Designing a minibinder for ribosomal protein bL25

The binder covers a face of the large ribosomal subunit protein bL25, from Pseudomonadota, where β-strands and their loops lie beside a short, arginine-rich helix. Every structure and binding outcome here is computed rather than measured.

Target: MDIVIKAAKRVEQGSSASRRLRRAGQVPAILFGADQDAVSVTLDHNQMYHLLHKEAFHASILSIDVDGTVERAVLRDAQWHPYKQLVLHMDFMRIKTGVAITMKVPLHFTNEDAAPGLKLQNGIASHILTDVEVSTLPRNLPEFIEVDLTGMNLGDSITIAQLKLPEGVEVIDHGHPDQVVVTILSPQVKEADTEEAEGGEAEVGGGDAAEE

Starting binder, 94 residues: QEFYEYAYEVLKFMGEELDKFENEEDEDDSEEMKEFKRRYKKLFKKYKKKGLATEEIIKLLKKLYILLMDADDDDEIINEEAEEILDELEELLQ

A model of the two together, with the target as the first chain:
Amino acid sequence: MDIVIKAAKRVEQGSSASRRLRRAGQVPAILFGADQDAVSVTLDHNQMYHLLHKEAFHASILSIDVDGTVERAVLRDAQWHPYKQLVLHMDFMRIKTGVAITMKVPLHFTNEDAAPGLKLQNGIASHILTDVEVSTLPRNLPEFIEVDLTGMNLGDSITIAQLKLPEGVEVIDHGHPDQVVVTILSPQVKEADTEEAEGGEAEVGGGDAAEE
Amino acid sequence: QEFYEYAYEVLKFMGEELDKFENEEDEDDSEEMKEFKRRYKKLFKKYKKKGLATEEIIKLLKKLYILLMDADDDDEIINEEAEEILDELEELLQ
Repeated sequence: MDIVIKAAKRVEQGSSASRRLRRAGQVPAILFGADQDAVSVTLDHNQMYHLLHKEAFHASILSIDVDGTVERAVLRDAQWHPYKQLVLHMDFMRIKTGVAITMKVPLHFTNEDAAPGLKLQNGIASHILTDVEVSTLPRNLPEFIEVDLTGMNLGDSITIAQLKLPEGVEVIDHGHPDQVVVTILSPQVKEADTEEAEGGEAEVGGGDAAEE
Repeated sequence: QEFYEYAYEVLKFMGEELDKFENEEDEDDSEEMKEFKRRYKKLFKKYKKKGLATEEIIKLLKKLYILLMDADDDDEIINEEAEEILDELEELLQ
């Protein structure tokens, strides 16, 4: 997906200038990286607000048109107002051809109807992670990674090491390849119960052994 | 590697903006916000003297900068978040 954003170079800095540009419906941002000096830009707030709610925006190479000059970049960070529907600031990192980038890519859990634990055994999928950090060349960056739940039973789980990755994509596990991504749990509620991580004993209908 | 490059670019940008900030005072700021900005300036100078900082310190400095300099709303929740970050940074940068 090729997402195009119009931006303008920012001419004034400081808190008074930031307040003025926000009153004009704009959001401040920085464009940095690729051995070029950082540039402060402004973007249309309503456009950014809607794009930030799109999964693809967070995991795609963007085309940012800064006063007629197009640069390829990825969204690196966005800071929201604590309680208002307002984007305070955005960071975009320029990409370089042939240089790997690190991105958080969302996970899509598929084939729930083919998981006996969910369909037949009255289990609930507990999504421990919603995204994973990957390292890849820009051209190989996926919009999402599928996690196939086919054949999973109550108490089964999938770890980072078990993820099926597209060609050229490596997961960054930070030394924890056994980190659980998803597990199928008994709907027996965990309201004051401490047994979520309790090992071993498969409790039929009540307790579940998470994969170790 | 990539985080280090990102952090370096942010530090350079913040240093340039801090210099402008020292020469301008925003008359619309509350006294509490003015005090927060003064505390931030001191912390940033300590950070620069210590050189390379941890990822946590860099993230907090950036987040705080945006709250103080780019937020449009000076209310209790913004001030509480800013003060929490200031307190944490002051402890980390002792």

All mutations are in the binder. Each mutant is made from, and compared with, the baseline: the best design so far.

1. Do D to Y at position 26 and D to R at position 72 compromise binding? Prediction: Yes, severely. In the baseline, these loop aspartates both meet target R19: D26 forms a salt bridge, also hydrogen-bonding to target S15 and S16, while D72 rests against it. The mutant cannot be placed reliably, so its contacts are unknown. Trading acids for a neutral ring and a positive charge plausibly suits this basic helix poorly. The baseline stays.

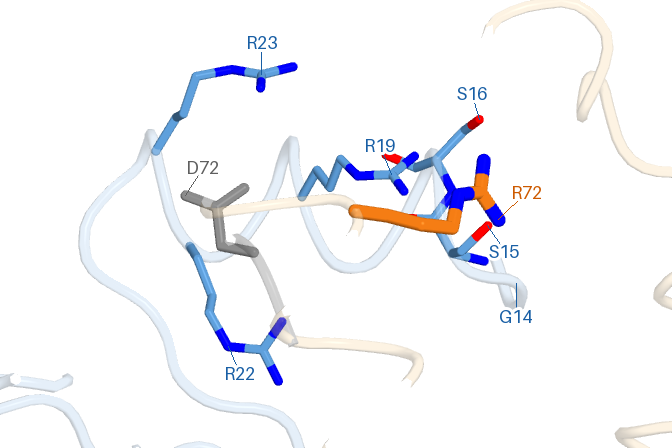
D to R at position 72, overlaid on the earlier pose near target R19, R22 and R23, with the old side chain gray, the new one orange and target residues blue. Dashes in these pictures mark polar contacts in a single prediction; the text counts only contacts that most of the models share.

2. Is D to F at position 70 worth making? Prediction: Probably, yes; binding improves. This third-helix residue gives up a hydrogen bond to target S18, but its ring lies against target S18, P28 and H89, and its backbone still bonds to target R22. Binder D72 also gains salt bridges to target R22 and K84. Covering more surface with a hydrophobic ring seems to outweigh the lost bond. F70 joins the baseline.

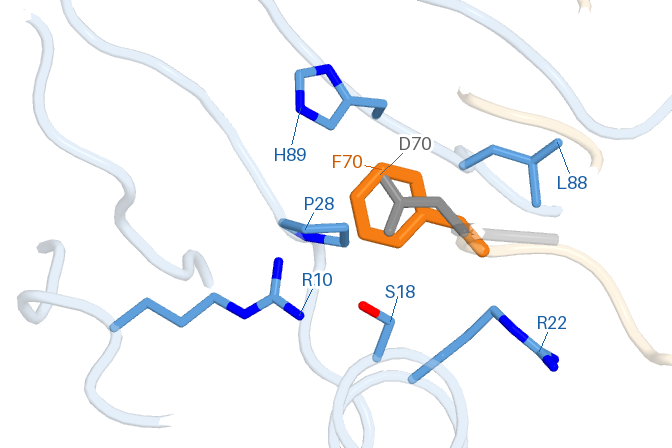
D to F at position 70, with target S18, R22, P28 and H89.

3. Is the mutant with K to R at position 63 and I to V at position 78 a stronger binder? Prediction: Yes, stronger. K63, in the third helix, bonds to target Q79 through its backbone. Arginine uses its side chain to hydrogen-bond to both Q79 and the backbone of target W80. V78, in the fourth helix, keeps isoleucine's contacts with target H81 and P82. Arginine's bonds may explain the gain, though neither mutation is tested alone. Both carry forward.

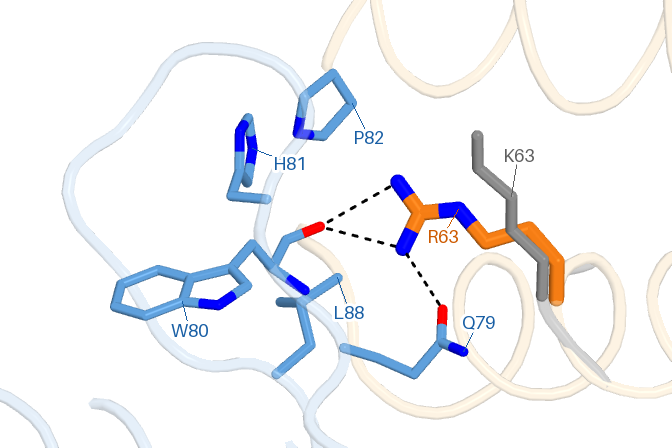
K to R at position 63, with target Q79 and W80.

4. Will R to K at position 63 and F to D at position 70 let the binder engage the target more strongly? Prediction: No, less strongly. These reversions remove the bond to target W80 and the ring's packing against target P28, L88 and H89. Aspartate's restored hydrogen bond to target S18 apparently cannot compensate. The baseline keeps R63 and F70.

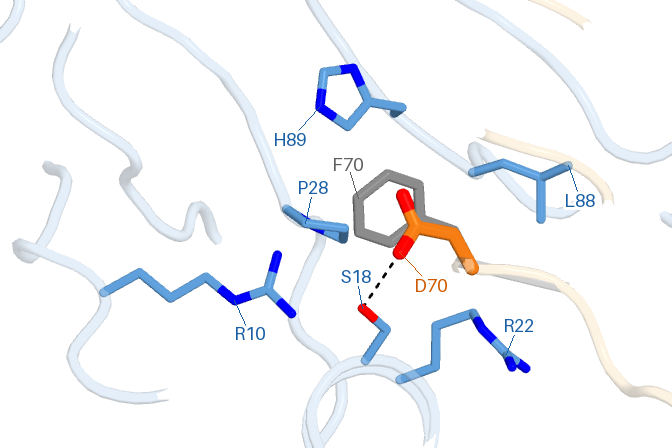
F to D at position 70, with target S18, P28, L88 and H89.

5. Are Y to L at position 40 and D to E at position 72 likely to make the binder stickier? Prediction: Yes, likely stickier. Position 40, in the second helix, makes no lasting target contact either way. Position 72 exchanges salt bridges to target R22 and K84 for packing against target R19, while binder D26 regains its salt bridge to R19. These contacts offer no clear explanation for the gain. Both mutations enter the baseline.

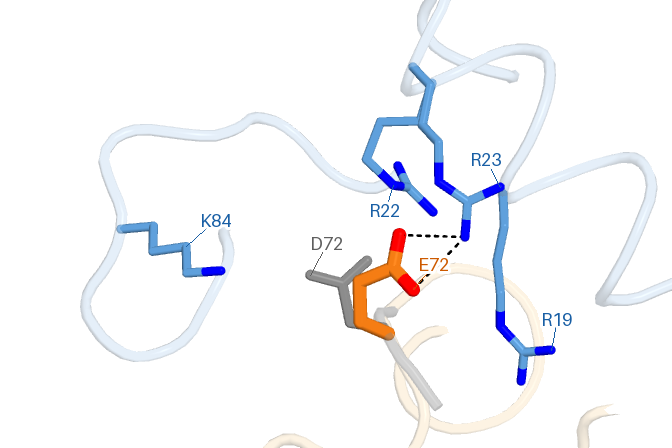
D to E at position 72, with target R19, R22 and K84.

6. Do E to L at position 9 and K to A at position 62 compromise binding? Prediction: Yes, greatly. E9, in the first helix, lies against target F32 and hydrogen-bonds to the backbone of target G33. K62, in the third, forms salt bridges with target D77 and D91. Neither replacement side chain can make such polar bonds, and no dependable pose emerges. Either loss could be responsible. The baseline stands.

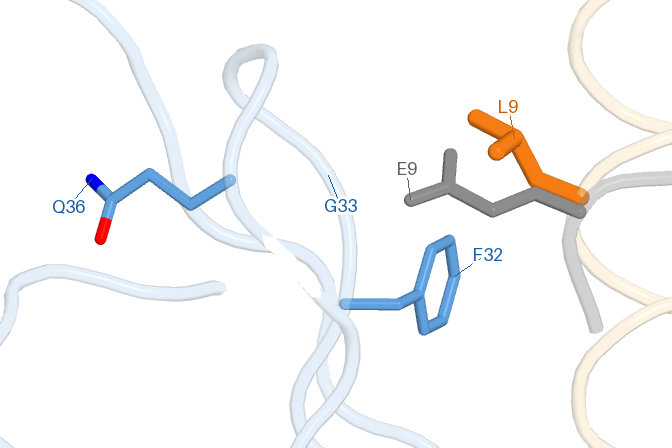
E to L at position 9, overlaid on the earlier pose near target F32, G33 and Q36.

7. Are L to M at position 68 and F to V at position 70 worth making? Prediction: Probably not; binding falls sharply. L68 only grazes target S15 and R19, and methionine finds no steady partner. V70 touches target L88 but loses the ring's contacts with target S18, P28 and H89, suggesting that valine is too small. Binder V10 and F13 also lose some packing. Neither mutation is kept.

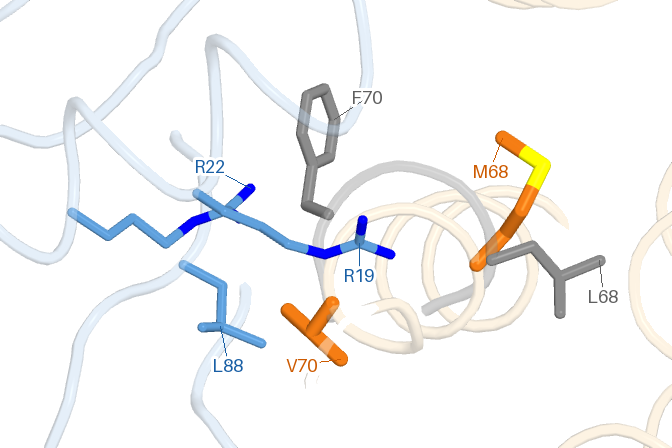
F to V at position 70 and L to M at position 68, with the old binder overlaid on the new pose near target R19, R22 and L88.

8. Is the mutant with F to I at position 13 and M to S at position 69 a stronger binder? Prediction: No, weaker. In the first helix, I13 retains contact with target I30 and A38 but loses target S40. In the third, M69 lies against target G14 and S15, whereas serine merely brushes target S18 and R22. The binder shifts, perhaps because smaller side chains fill the interface less well. The baseline is unchanged.

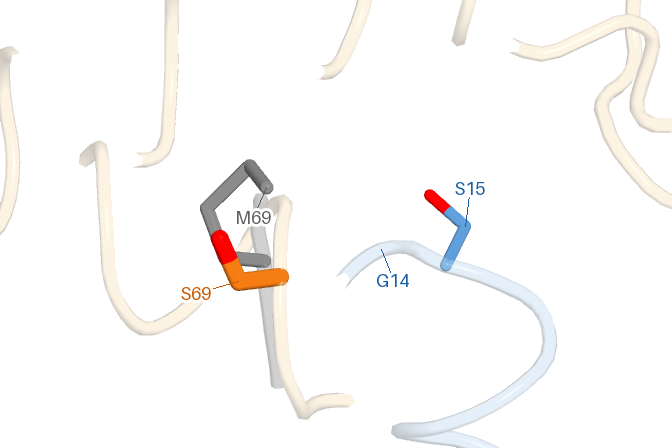
M to S at position 69, with target G14 and S15.

9. Will Y to E at position 6 and N to G at position 23 let the binder engage more strongly? Prediction: Yes, more strongly. Y6, in the first helix, packs against target F32 and R76. Glutamate keeps the F32 contact, adds target M93 and forms a salt bridge with R76. Loop position 23 has no steady target contact before or after. Charge pairing is a plausible cause, though glycine could help the loop bend. Both carry forward.

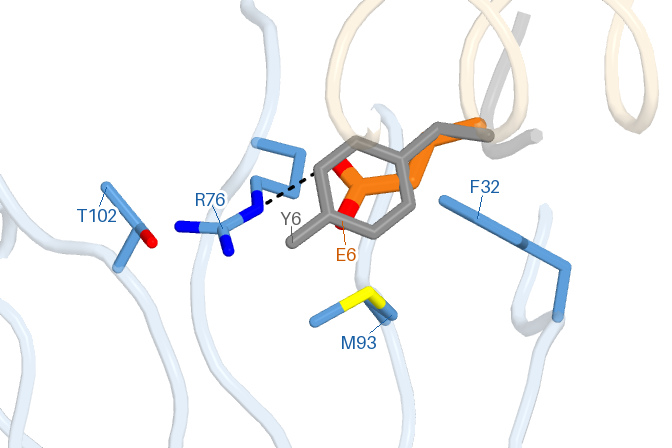
Y to E at position 6, with target F32, R76 and M93.

10. Are F to L at position 70 and E to Y at position 72 likely to make the binder stickier? Prediction: No, likely far less sticky. Leucine holds none of the ring's contacts with target S18, P28 and H89. E72 forms a salt bridge with target R22 in this baseline, whereas tyrosine offers only a backbone hydrogen bond. Lost packing and lost charge may both matter. The baseline stays.

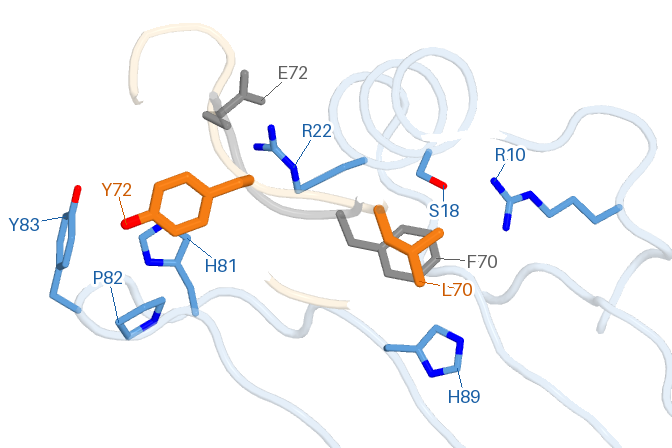
F to L at position 70 and E to Y at position 72, with target S18, R22 and H89.

11. Does E to Q at position 24 compromise binding? Prediction: Yes, severely. Neither side chain at this loop position touches the target consistently. Yet the binder shifts, K37 loses its hydrogen bond to target S15, and R63 loses its bonds to target Q79 and W80. Local contacts do not explain this; attraction to the basic helix or loop shape might. E24 remains.

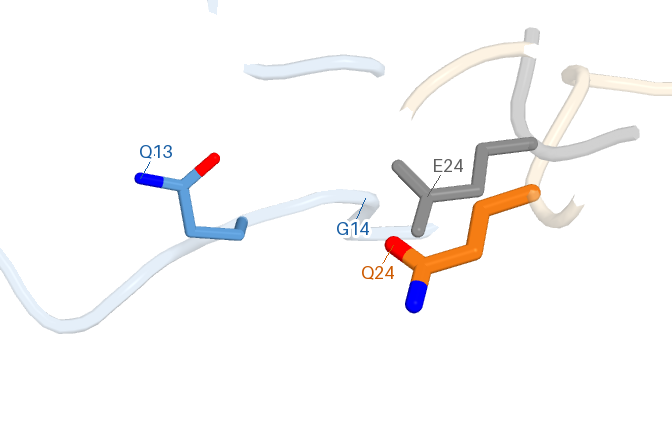
E to Q at position 24, with the old binder overlaid on the new pose near target Q13 and G14.

12. Are A to N at position 53 and E to Q at position 81 worth making? Prediction: Not for binding; little change is expected. Loop position 53 stays out of steady contact. In the fourth helix, Q81 settles against target P82, which glutamate only skims, but binder E9 and D75 lose hydrogen bonds to target G33 and H81. Gains and losses may cancel. Neither mutation is adopted.

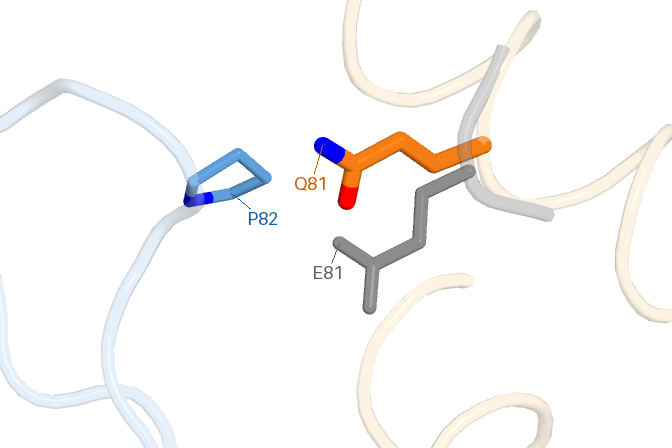
E to Q at position 81, with target P82.

13. Is the mutant with M to F at position 69 and D to P at position 73 a stronger binder? Prediction: No, it binds about as well. F69 preserves the packing against target G14 and S15 and adds a backbone bond to target S18. In the following loop, P73 sits more closely against target R19 than aspartate does, but binder D29 loses its salt bridge there. Another bulky residue seems acceptable at position 69. The baseline holds.

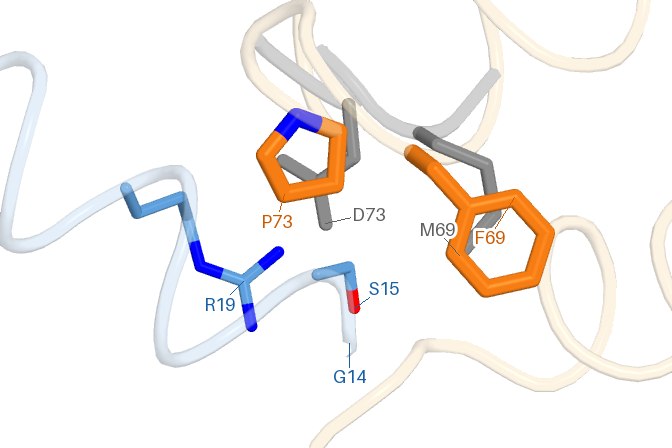
M to F at position 69 and D to P at position 73, with target G14, S15 and R19.

14. Will E to H at position 9 and M to S at position 69 let the binder engage more strongly? Prediction: No, much less strongly. Histidine keeps contact with target F32 but drops the bond to target G33. Serine again gives up target G14 and S15, and binder V10 and M14 lose contact with target D91 and I30. The interface appears to loosen in both places. Neither mutation is kept.

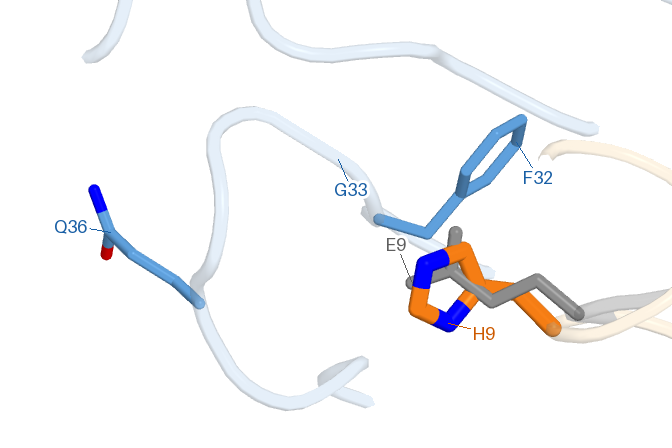
E to H at position 9, with target F32, G33 and Q36.

15. Are D to E at position 28 and D to P at position 73 likely to make the binder stickier? Prediction: No, likely about unchanged. Both loop aspartates only graze target R19. The longer E28 reaches target R23 for a salt bridge, and P73 rests against R19. These additions bring no clear gain, perhaps because exposed charge pairs compete with water. The baseline stays.

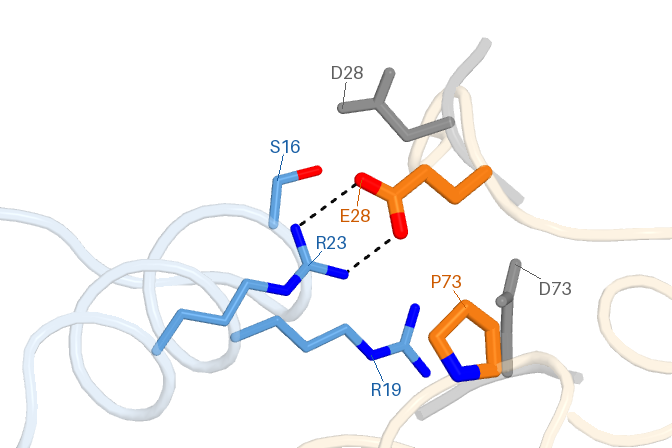
D to P at position 73 and D to E at position 28, with target R19 and R23.

16. Do E to W at position 9 and R to Y at position 63 compromise binding? Prediction: Yes, greatly. Tryptophan loses target F32 and G33, barely reaching target Q36. Tyrosine makes none of arginine's bonds to target Q79 and W80, and the binder shifts. These bulky rings seem poor substitutes for flexible, hydrogen-bonding side chains. The baseline is retained.

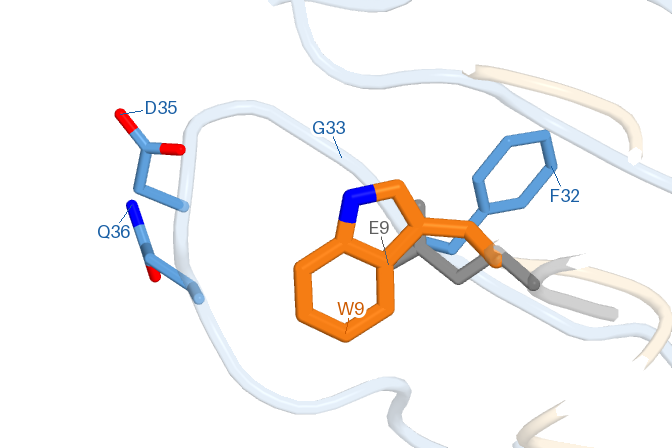
E to W at position 9, with target F32, G33 and Q36.

The best design is mutant 9, predicted to bind far better than the start, with a confidently modelled interface. It carries E6, G23, L40, R63, F70, E72 and V78.

Final binder: QEFYEEAYEVLKFMGEELDKFEGEEDEDDSEEMKEFKRRLKKLFKKYKKKGLATEEIIKLLKRLYILLMFAEDDDEIVNEEAEEILDELEELLQ

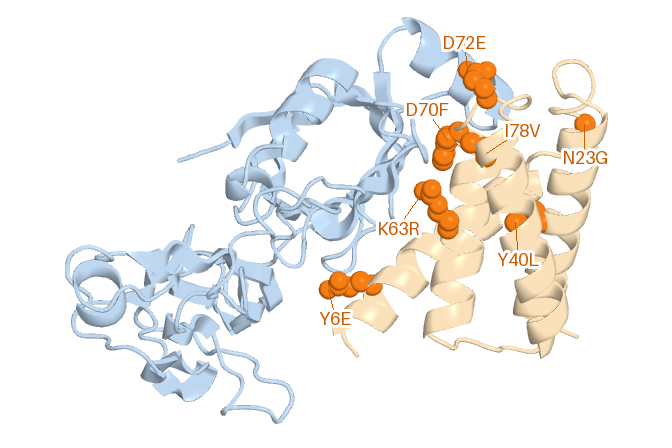
The final complex, with the target pale blue, the binder pale orange and side chains that differ from the start as orange spheres.

The predictions favor an aromatic ring at binder position 70, covering target S18, P28 and H89, and a large hydrophobic residue at 69, over target G14 and S15. Binder V10, F13 and M14 cover the patch around target I30 and F32, while I66, I77 and V78 pack along the stretch from target Q79 to H89.

Around this packing, they favor matched polar partners: binder E6 for target R76, E9 for the G33 backbone, K62 for D77 and D91, R63 for Q79 and W80, and acidic loop residues such as D29 and E72 for R19 and R22. Most of these preferences are inferred from paired mutations or modelled contacts, so individual contributions remain uncertain.

The predictions argue against shrinking binder positions 69 or 70, replacing the polar partners with hydrophobic or aromatic residues, and stripping acids from the loops near the basic helix. That includes E24, whose replacement by glutamine alone is predicted to be costly despite its lack of steady target contact.